# Fitting a minibinder to the active-site face of thioredoxin H2-2

The surface that this minibinder covered on thioredoxin H2-2, from Liliopsida, consisted of an exposed tryptophan, the beginning of a neighboring helix and several adjacent loops. Nonpolar side chains and accessible backbone groups filled its middle, and charged residues lay around its rim.

Target sequence: MGSFFSTMFTPPPAADDGGDSRVVAVHSTATWDEQWGAHKSNPNKLIVIDFSATWCGPCRFIEPAFKDMAGRFADAVFFKIDVDELSEVARQWKVEAMPTFVLIKGGKEVSRVVGAKKDELERKVNMFISSSSS

Starting binder sequence, 77 residues: NEIERLEEFIKLLEEGKATLEEMAIQQSKYSIEDDKEFAEKFPPPNGGYIPPDISDEELKKRKYKFLKFKLKKLKSQ

The predicted pose of the binder on its target:
């Protein structure tokens, strides 16, 4: 009885002060174009893009690990793109299964992980960010 | 053969020999269209999205349903 009332309450969709990670959600092609332009001006920074959807079970499974990586790998930028919201960007990057993680450095894709493969994703992030001490 | 490989994985899962990560990897081999079709026929209970705080056990149950759905679809072709 008591828990039933708490599940009936839906939080406001636009609440941003509850932001809980360093993952940057991209909601428009204009914002994407700005972020891509900024990356080309600082090409040594690793970008990791999570292409996902809110109804995707494997995407939900790996989401805590992705958020944890974003917090631990502060020298990289972690983006999340919803494939229904930005379908043209997903098509441009040839995303055909979810989740798909695209790693970008030097203005180009350097690697990709298809599927909810937490250990593979972390290994590849380490590989492309590991020289940050120089 | 795809049907046989999926049947073998489901058997391992039913025997308790598949981890949530292995199940997530198995589901993510299939297309966005398969995932979308499944979500339409078996919508998540919270307005069509999977809650961010969903338990591992609930995720396992949903992934099992997906794999059974895909197997049934493959056998009907």
């Amino acid at each position: 009885m008591g828990s039933f009332f708490s599940t009936m309450f839906t939080p406001p969709p636009a609440a941003d002060d509850g932001g809980d990670s360093r993952v940057v959600a991209v909601h428009s092609t204009a914002t994407w174009d700005e972020q891509w332009g900024a990356h080309k001006s600082n090409p040594n920074k690793l970008i990791v893009i999570d292409f996902s959807a809110t109804w995707c079970g494997p995407c939900r499974f790996i989401e805590p690990a992705f958020k944890d990586m974003a917090g631990r790998f502060a020298d990289a930028v972690f983006f999340k793109i919803d494939v229904d919201e930005l379908s043209e960007v997903a098509r441009q990057w040839k995303v055909e299964a979810m989740p798909t993680f695209v790693l970008i450095k030097g203005g180009k894709e350097v690697s990709r992980v298809v599927g909810a493969k937490k250990d593979e994703l972390e290994r590849k992030v380490n590989m492309f960010i590991s020289s940050s001490s120089s | 053969n795809e049907i046989e490989r999926l049947e073998e994985f489901i058997k391992l899962l039913e025997e308790g020999k598949a981890t949530l990560e292995e199940m997530a990897i198995q589901q993510s081999k299939y297309s966005i269209e398969d995932d979308k079709e499944f979500a339409e026929k078996f919508p998540p209970p919270n307005g069509g999205y999977i809650p961010p705080d969903i338990s591992d056990e609930e995720l396992k149950k949903r992934k099992y349903k997906f794999l059974k759905f895909k197997l049934k679809k493959l056998k009907s072709q």

The binder's second helix lay across target P58 and F61 and reached the loop from G115 to K117. Its third helix met target W55, D84 and the stretch from V95 to M98. A binder loop ran past target T54 and R60, and the fourth helix covered target G57, P58 and F61.

Every structure and binding outcome described here came from computational prediction, and none was measured. Each mutant was compared with the working design, the best sequence up to that point.

## 1. D35->F

Binder D35, in the third helix, rested against target W55. Replacing it with phenylalanine caused a large predicted loss, and the mutant could not be placed reliably on the target. Aromatic rings often pair well with tryptophan, but there may have been too little room for one here.

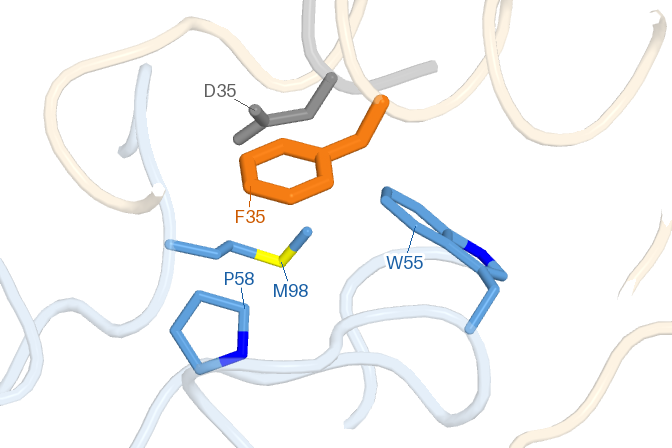
D35->F, with the old side chain in gray, the new one in orange, and target W55, P58 and M98 in blue. Only one of the repeated predictions is pictured each time, with dashes for its possible hydrogen bonds; a bond that most other predictions lack is treated as absent in the text.

## 2. K63->R

In the fourth helix, binder K63 touched target P58 and donated a hydrogen bond to the backbone of G57. With arginine, predicted binding was reduced. No dependable complex emerged, but since the charge was preserved, the broader guanidinium group was a plausible cause.

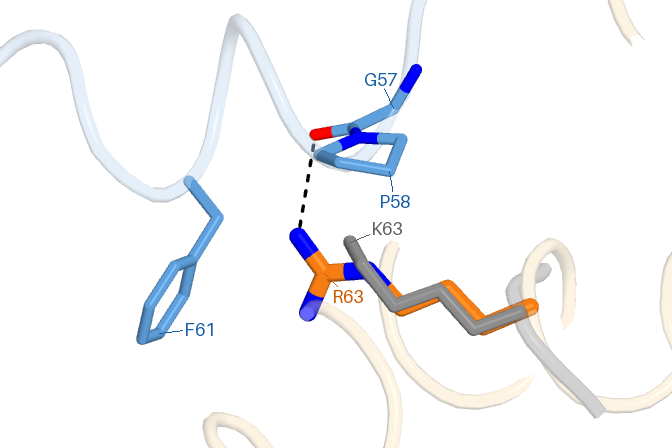
K63->R beside target G57, P58 and F61.

## 3. Q27->K and L59->M

Binder Q27 lay against target P58 from the second helix, while binder L59 met target G57 and F61 from the fourth. The double mutant suffered a large predicted loss. Its placement was uncertain, and the effect of adding a charge near proline could not be separated from that of exchanging leucine for the more flexible methionine.

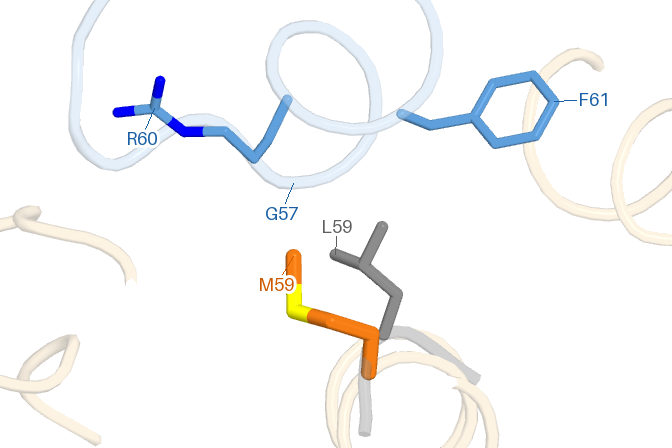
L59->M, overlaid on the earlier design's pose, with target G57, R60 and F61.

## 4. E21->A

Binder E21, in the second helix, contacted target F61 and sat near the like charge of target D119. Shortening it to alanine reduced predicted binding and left the complex poorly defined. Any relief of repulsion may have been outweighed by the loss of glutamate's methylene groups from beside the aromatic ring.

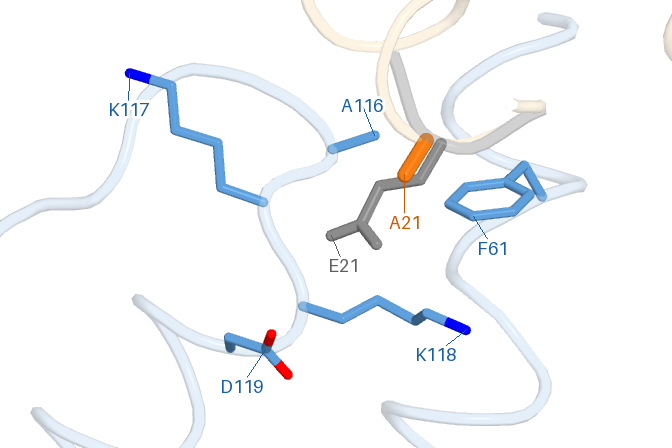
E21->A, overlaid on the earlier design's pose, near target F61, K117 and D119.

## 5. Y49->E

The binder's loop residue Y49 leaned on target T54. Glutamate in its place brought a large predicted gain. E49 kept the T54 contact and formed a salt bridge with target R60, so charge complementarity at the rim probably contributed. This mutant became the working design.

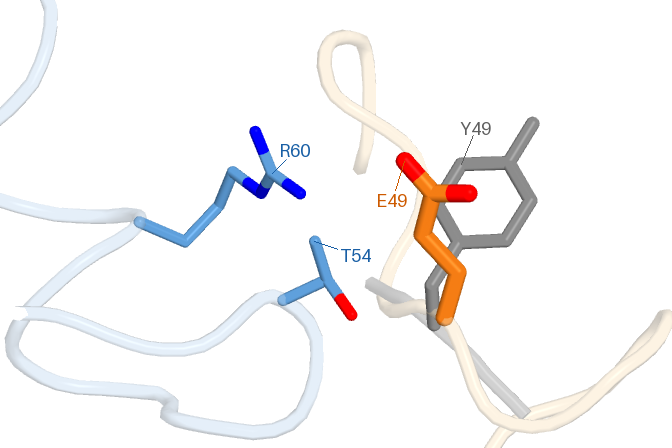
Y49->E with target T54 and R60.

## 6. Y30->R

Binder Y30, in the loop between the second and third helices, only grazed target A97. Arginine sharply reduced predicted binding, and no trustworthy bound arrangement was found. So faint an original contact did not explain a loss of this size.

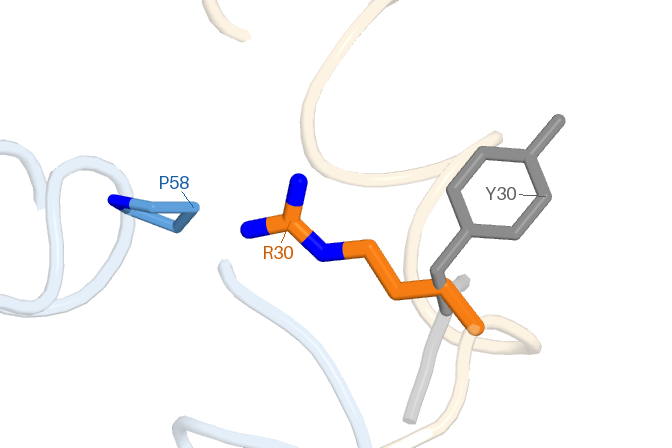
Y30->R, superimposed on the earlier design's pose, with target P58.

## 7. S28->L

Binder S28, in the second helix, fitted against target P58 and G115 and hydrogen-bonded to the backbone of A116. Leucine produced a large predicted loss. Its contacts could not be assigned, but leucine has more bulk than serine and no hydroxyl, and either difference could have mattered so near the target backbone.

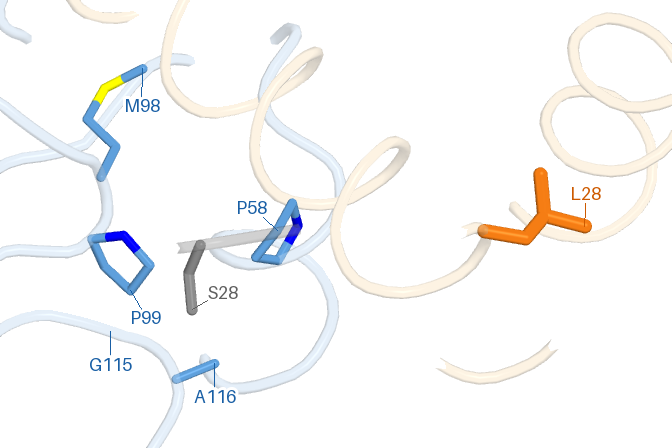
S28->L, placed on the earlier design's pose, among target P58, G115 and A116.

## 8. S28->F

The same binder serine, with its contacts to target P58, G115 and A116, was next changed to phenylalanine. Predicted binding was greatly reduced, and the model settled on no reliable complex. Together, the two substitutions suggested a tight site suited to a small hydrogen-bonding residue, although they did not distinguish size from polarity.

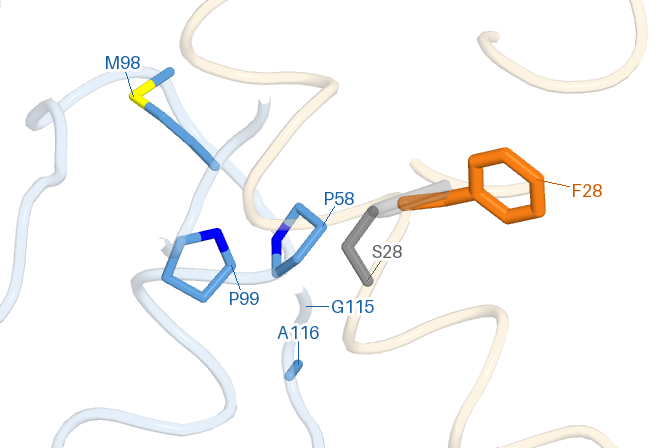
S28->F, placed on the earlier design's pose, among target P58, G115 and A116.

## 9. Y30->V

Valine offered a small nonpolar substitute for binder Y30, which lay at the edge of contact with target A97. The result was a large predicted loss, with no well-defined complex. Because two very different replacements fared alike, the tyrosine may have supported the shape of the binder itself.

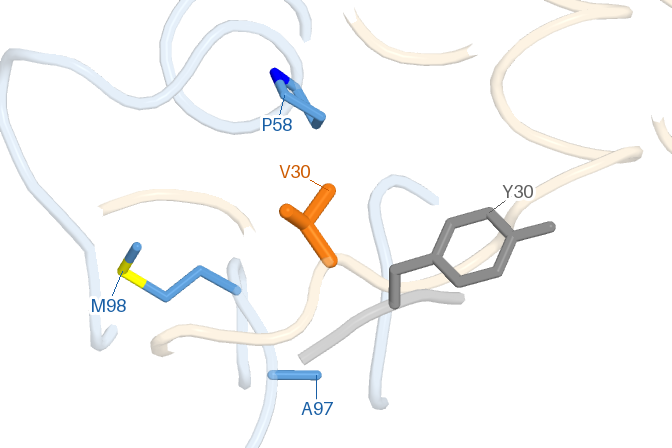
Y30->V, overlaid on the earlier design's pose, near target P58, A97 and M98.

## 10. G48->S and P51->W

Two binder loop residues changed together: G48, which brushed target T54 and W55, and P51, which brushed target R60. Predicted binding fell steeply, and the binder's position became uncertain. Glycine permits unusual backbone angles and proline restricts them, so either mutation might have distorted the loop.

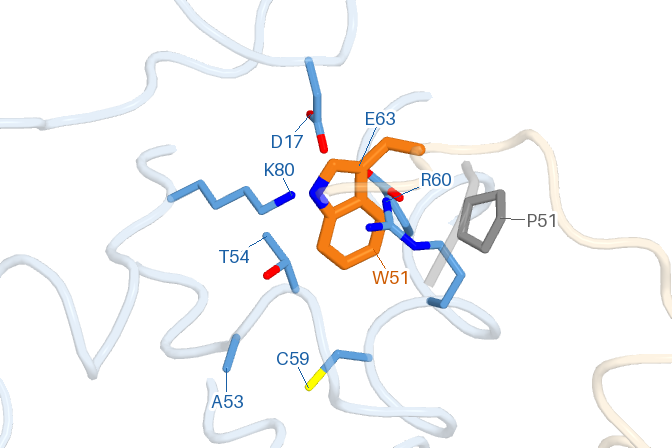
P51->W, superimposed on the earlier design's pose, with target residues including T54, R60 and E63.

## 11. S31->Y

Binder S31, just before the third helix, made only glancing contact with target E96. Tyrosine gave a large predicted loss and no credible placement. The contacts offered no explanation, though a bulky ring may have been hard to accommodate in this short connecting loop.

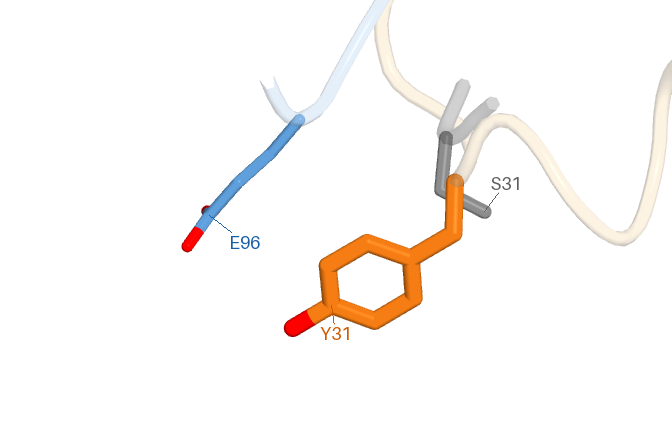
S31->Y next to target E96.

## 12. I32->L

Binder I32, in the third helix, lay along target V95, E96, A97 and M98 and shared a backbone hydrogen bond with E96. Changing it to its isomer leucine greatly reduced predicted binding. L32 retained the hydrogen bond but packed only against M98. Moving the branch point outward apparently spoiled the fit to this target loop, despite similar hydrophobicity.

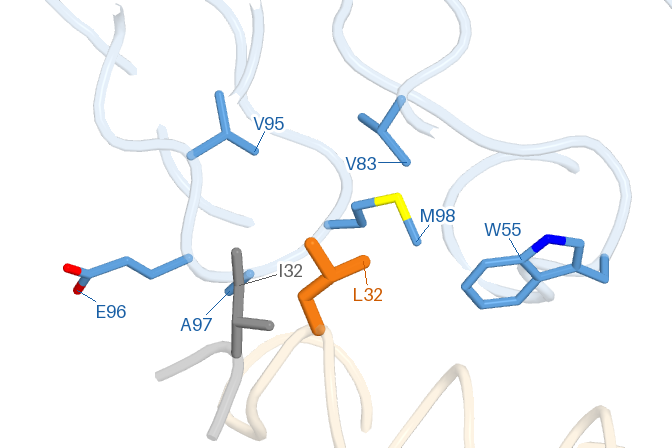
I32->L beside target V95, E96, A97 and M98.

## 13. K36->R

Binder K36, also in the third helix, lay against target W55 and formed a salt bridge with D84. Arginine improved predicted binding. R36 made the same kinds of contact, so the reason was not evident, although its flat guanidinium group may have suited the ring and the carboxylate better. The mutation joined Y49->E in the working design.

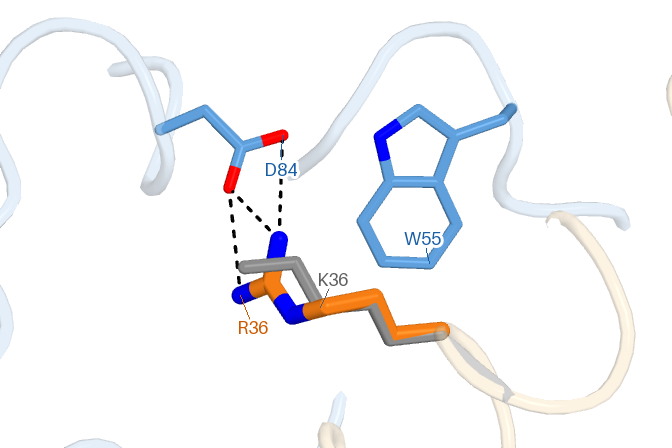
K36->R with target W55 and D84.

## 14. I32->V

Valine removed one carbon from binder I32, which spanned target V95 through M98. Predicted binding was essentially unchanged. V32 lost contact with V95 but kept E96, A97, M98 and the backbone hydrogen bond, suggesting that the V95 contact was dispensable. The working design retained isoleucine.

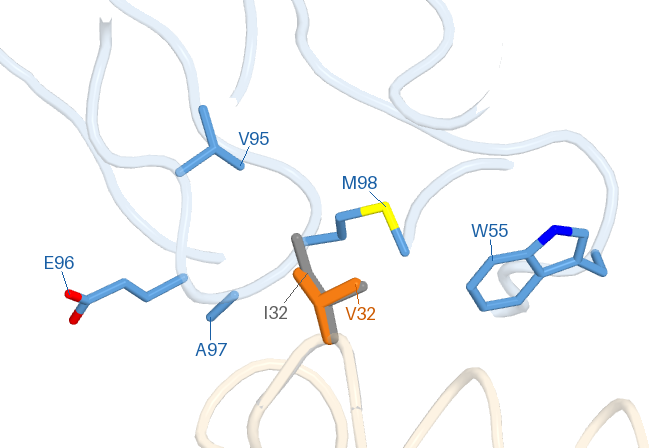
I32->V beside target V95, E96, A97 and M98.

## 15. A39->R

Binder A39 sat against target W55, one helical turn beyond binder R36. Arginine at this position led to a large predicted loss, and the complex could not be modelled with confidence. A helix close enough to touch tryptophan with a methyl group probably had little space for a long, charged side chain.

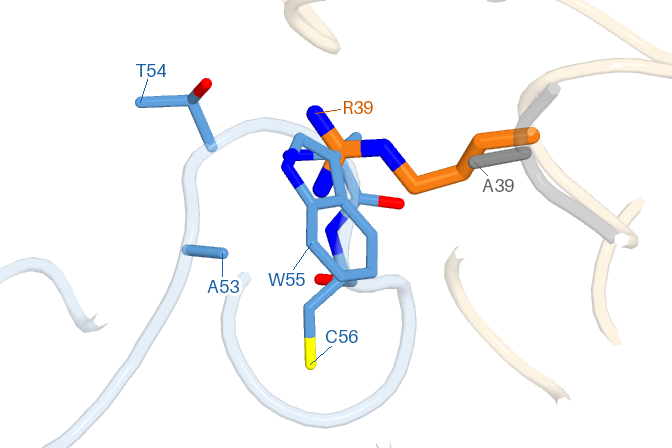
A39->R, overlaid on the earlier design's pose, near target T54, W55 and C56.

## 16. I25->E and I50->Y

Binder I25, in the second helix, touched target K117. In the binder's loop, I50 nestled against target W55, C56 and R60, while its backbone hydrogen-bonded to T54 and R60. Mutating both strongly reduced predicted binding and left no dependable pose. Crowding by tyrosine at the closely engaged loop position seemed the likelier cause, but neither mutation was tested alone.

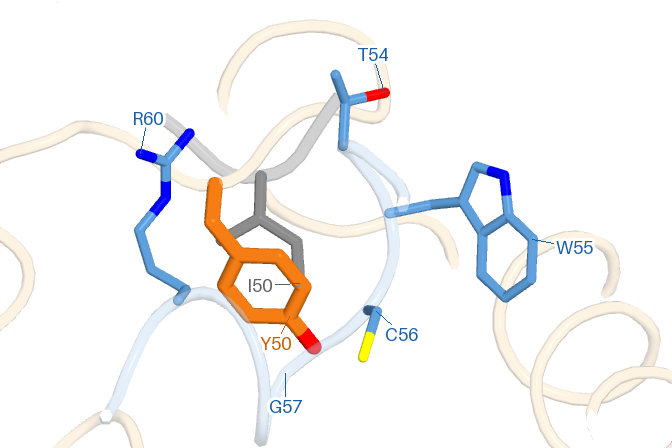
I50->Y among target T54, W55, C56 and R60.

## 17. D35->A and K63->I

This mutant altered binder D35, which contacted target W55, and binder K63, which touched target G57 and P58 and hydrogen-bonded to the G57 backbone. The pair yielded a predicted gain. A35 now only skimmed W55, and I63 only skimmed G57 and P58, so added contact did not account for it. Alanine's preference for helices, or a lower cost of stripping water from charged groups, might have helped, but neither mutation could be credited separately. Both entered the working design.

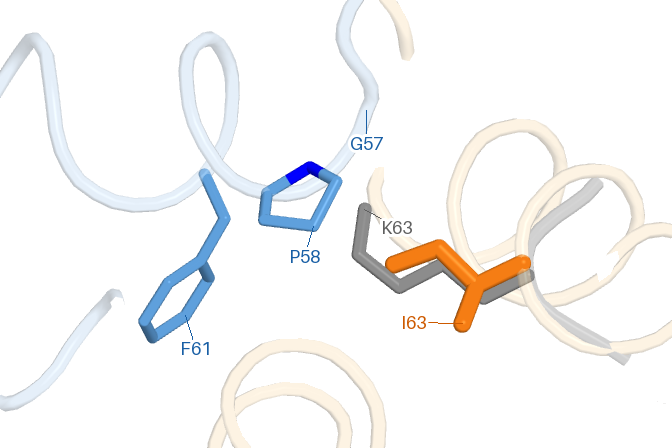
K63->I beside target G57, P58 and F61.

## 18. I32->M and P51->Q

Binder I32, lying along target V95 through M98, was mutated together with binder P51, which scarcely reached target R60. There was no appreciable predicted gain or loss. M32 kept the backbone bond to target E96 and contacted V83 and M98, while Q51 remained marginal to R60. Methionine's reach toward V83 may have made up for lost packing in a way that leucine could not, although the second mutation clouded the comparison. Neither was kept.

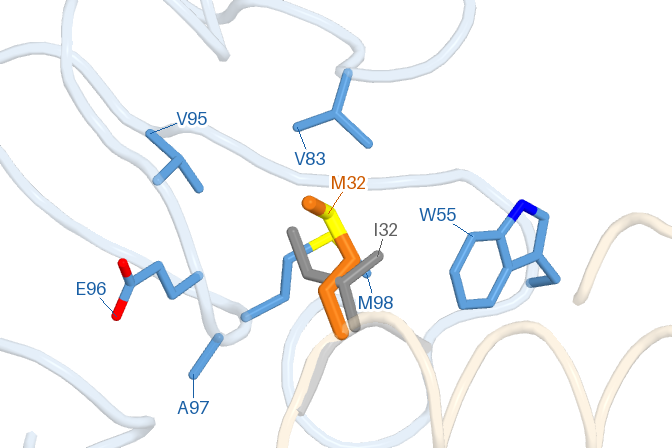
I32->M with target V83, E96, A97 and M98.

## 19. I25->K

Lysine replaced binder I25, whose side chain rested on target K117. Predicted binding stayed about the same. K25 still touched K117, perhaps because the hydrocarbon portions could meet while the like charges pointed apart into solvent. The working design kept I25.

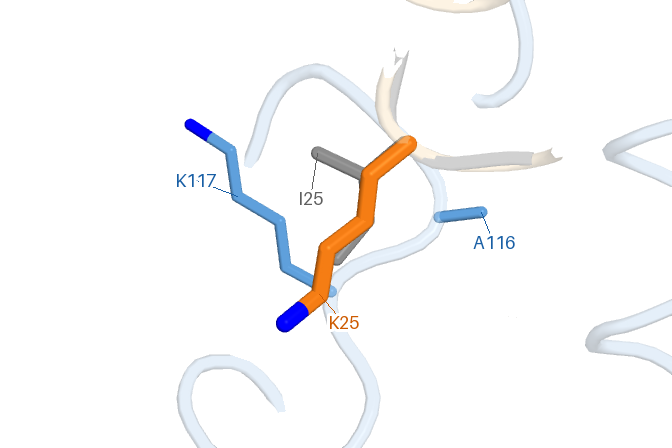
I25->K near target A116 and K117.

## The resulting design and the target's preferences

The best design was mutant 17, which carried D35->A, K36->R, Y49->E and K63->I. It showed a large predicted gain over the start, and its interface was modelled with confidence.

Final binder sequence: NEIERLEEFIKLLEEGKATLEEMAIQQSKYSIEDAREFAEKFPPPNGGEIPPDISDEELKKRIYKFLKFKLKKLKSQ

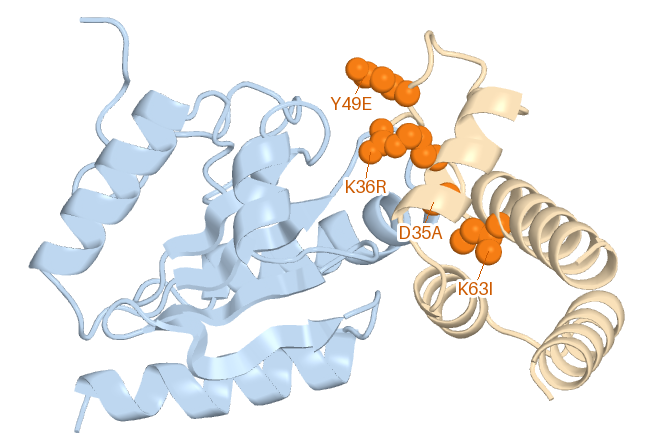
The whole final complex, with the target in pale blue, the binder in pale orange and the side chains that differ from the start as orange spheres.

The predictions favored a close fit around target W55, supplied by binder R36, A39, P44 and I50. Arginine was preferred to lysine at position 36, where it also paired with target D84. Small residues suited binder positions 35 and 39, where phenylalanine and arginine, respectively, were costly. In the binder loop, I50 provided backbone hydrogen bonds, and glutamate was favored over tyrosine at position 49. Its salt bridge to target R60 was absent from the final model, however, so that pairing may not have been the whole explanation.

Over target P58 and F61, the favored design kept binder L20, E21, A24, Q27, S28 and L59. Position 28 appeared to need a small residue able to hydrogen-bond to the target backbone. At binder position 32, the predictions favored a nonpolar side chain that reached beyond target M98 alone, with isoleucine and valine serving about equally and methionine tolerated in a double mutant. Binder position 25 accepted lysine, and position 63 could do without its hydrogen bond, at least alongside A35.

The predictions argued against bulky residues at binder positions 28 and 31, leucine at 32, arginine at 63 and alanine at 21. They also favored keeping binder Y30, even though it hardly touched the target.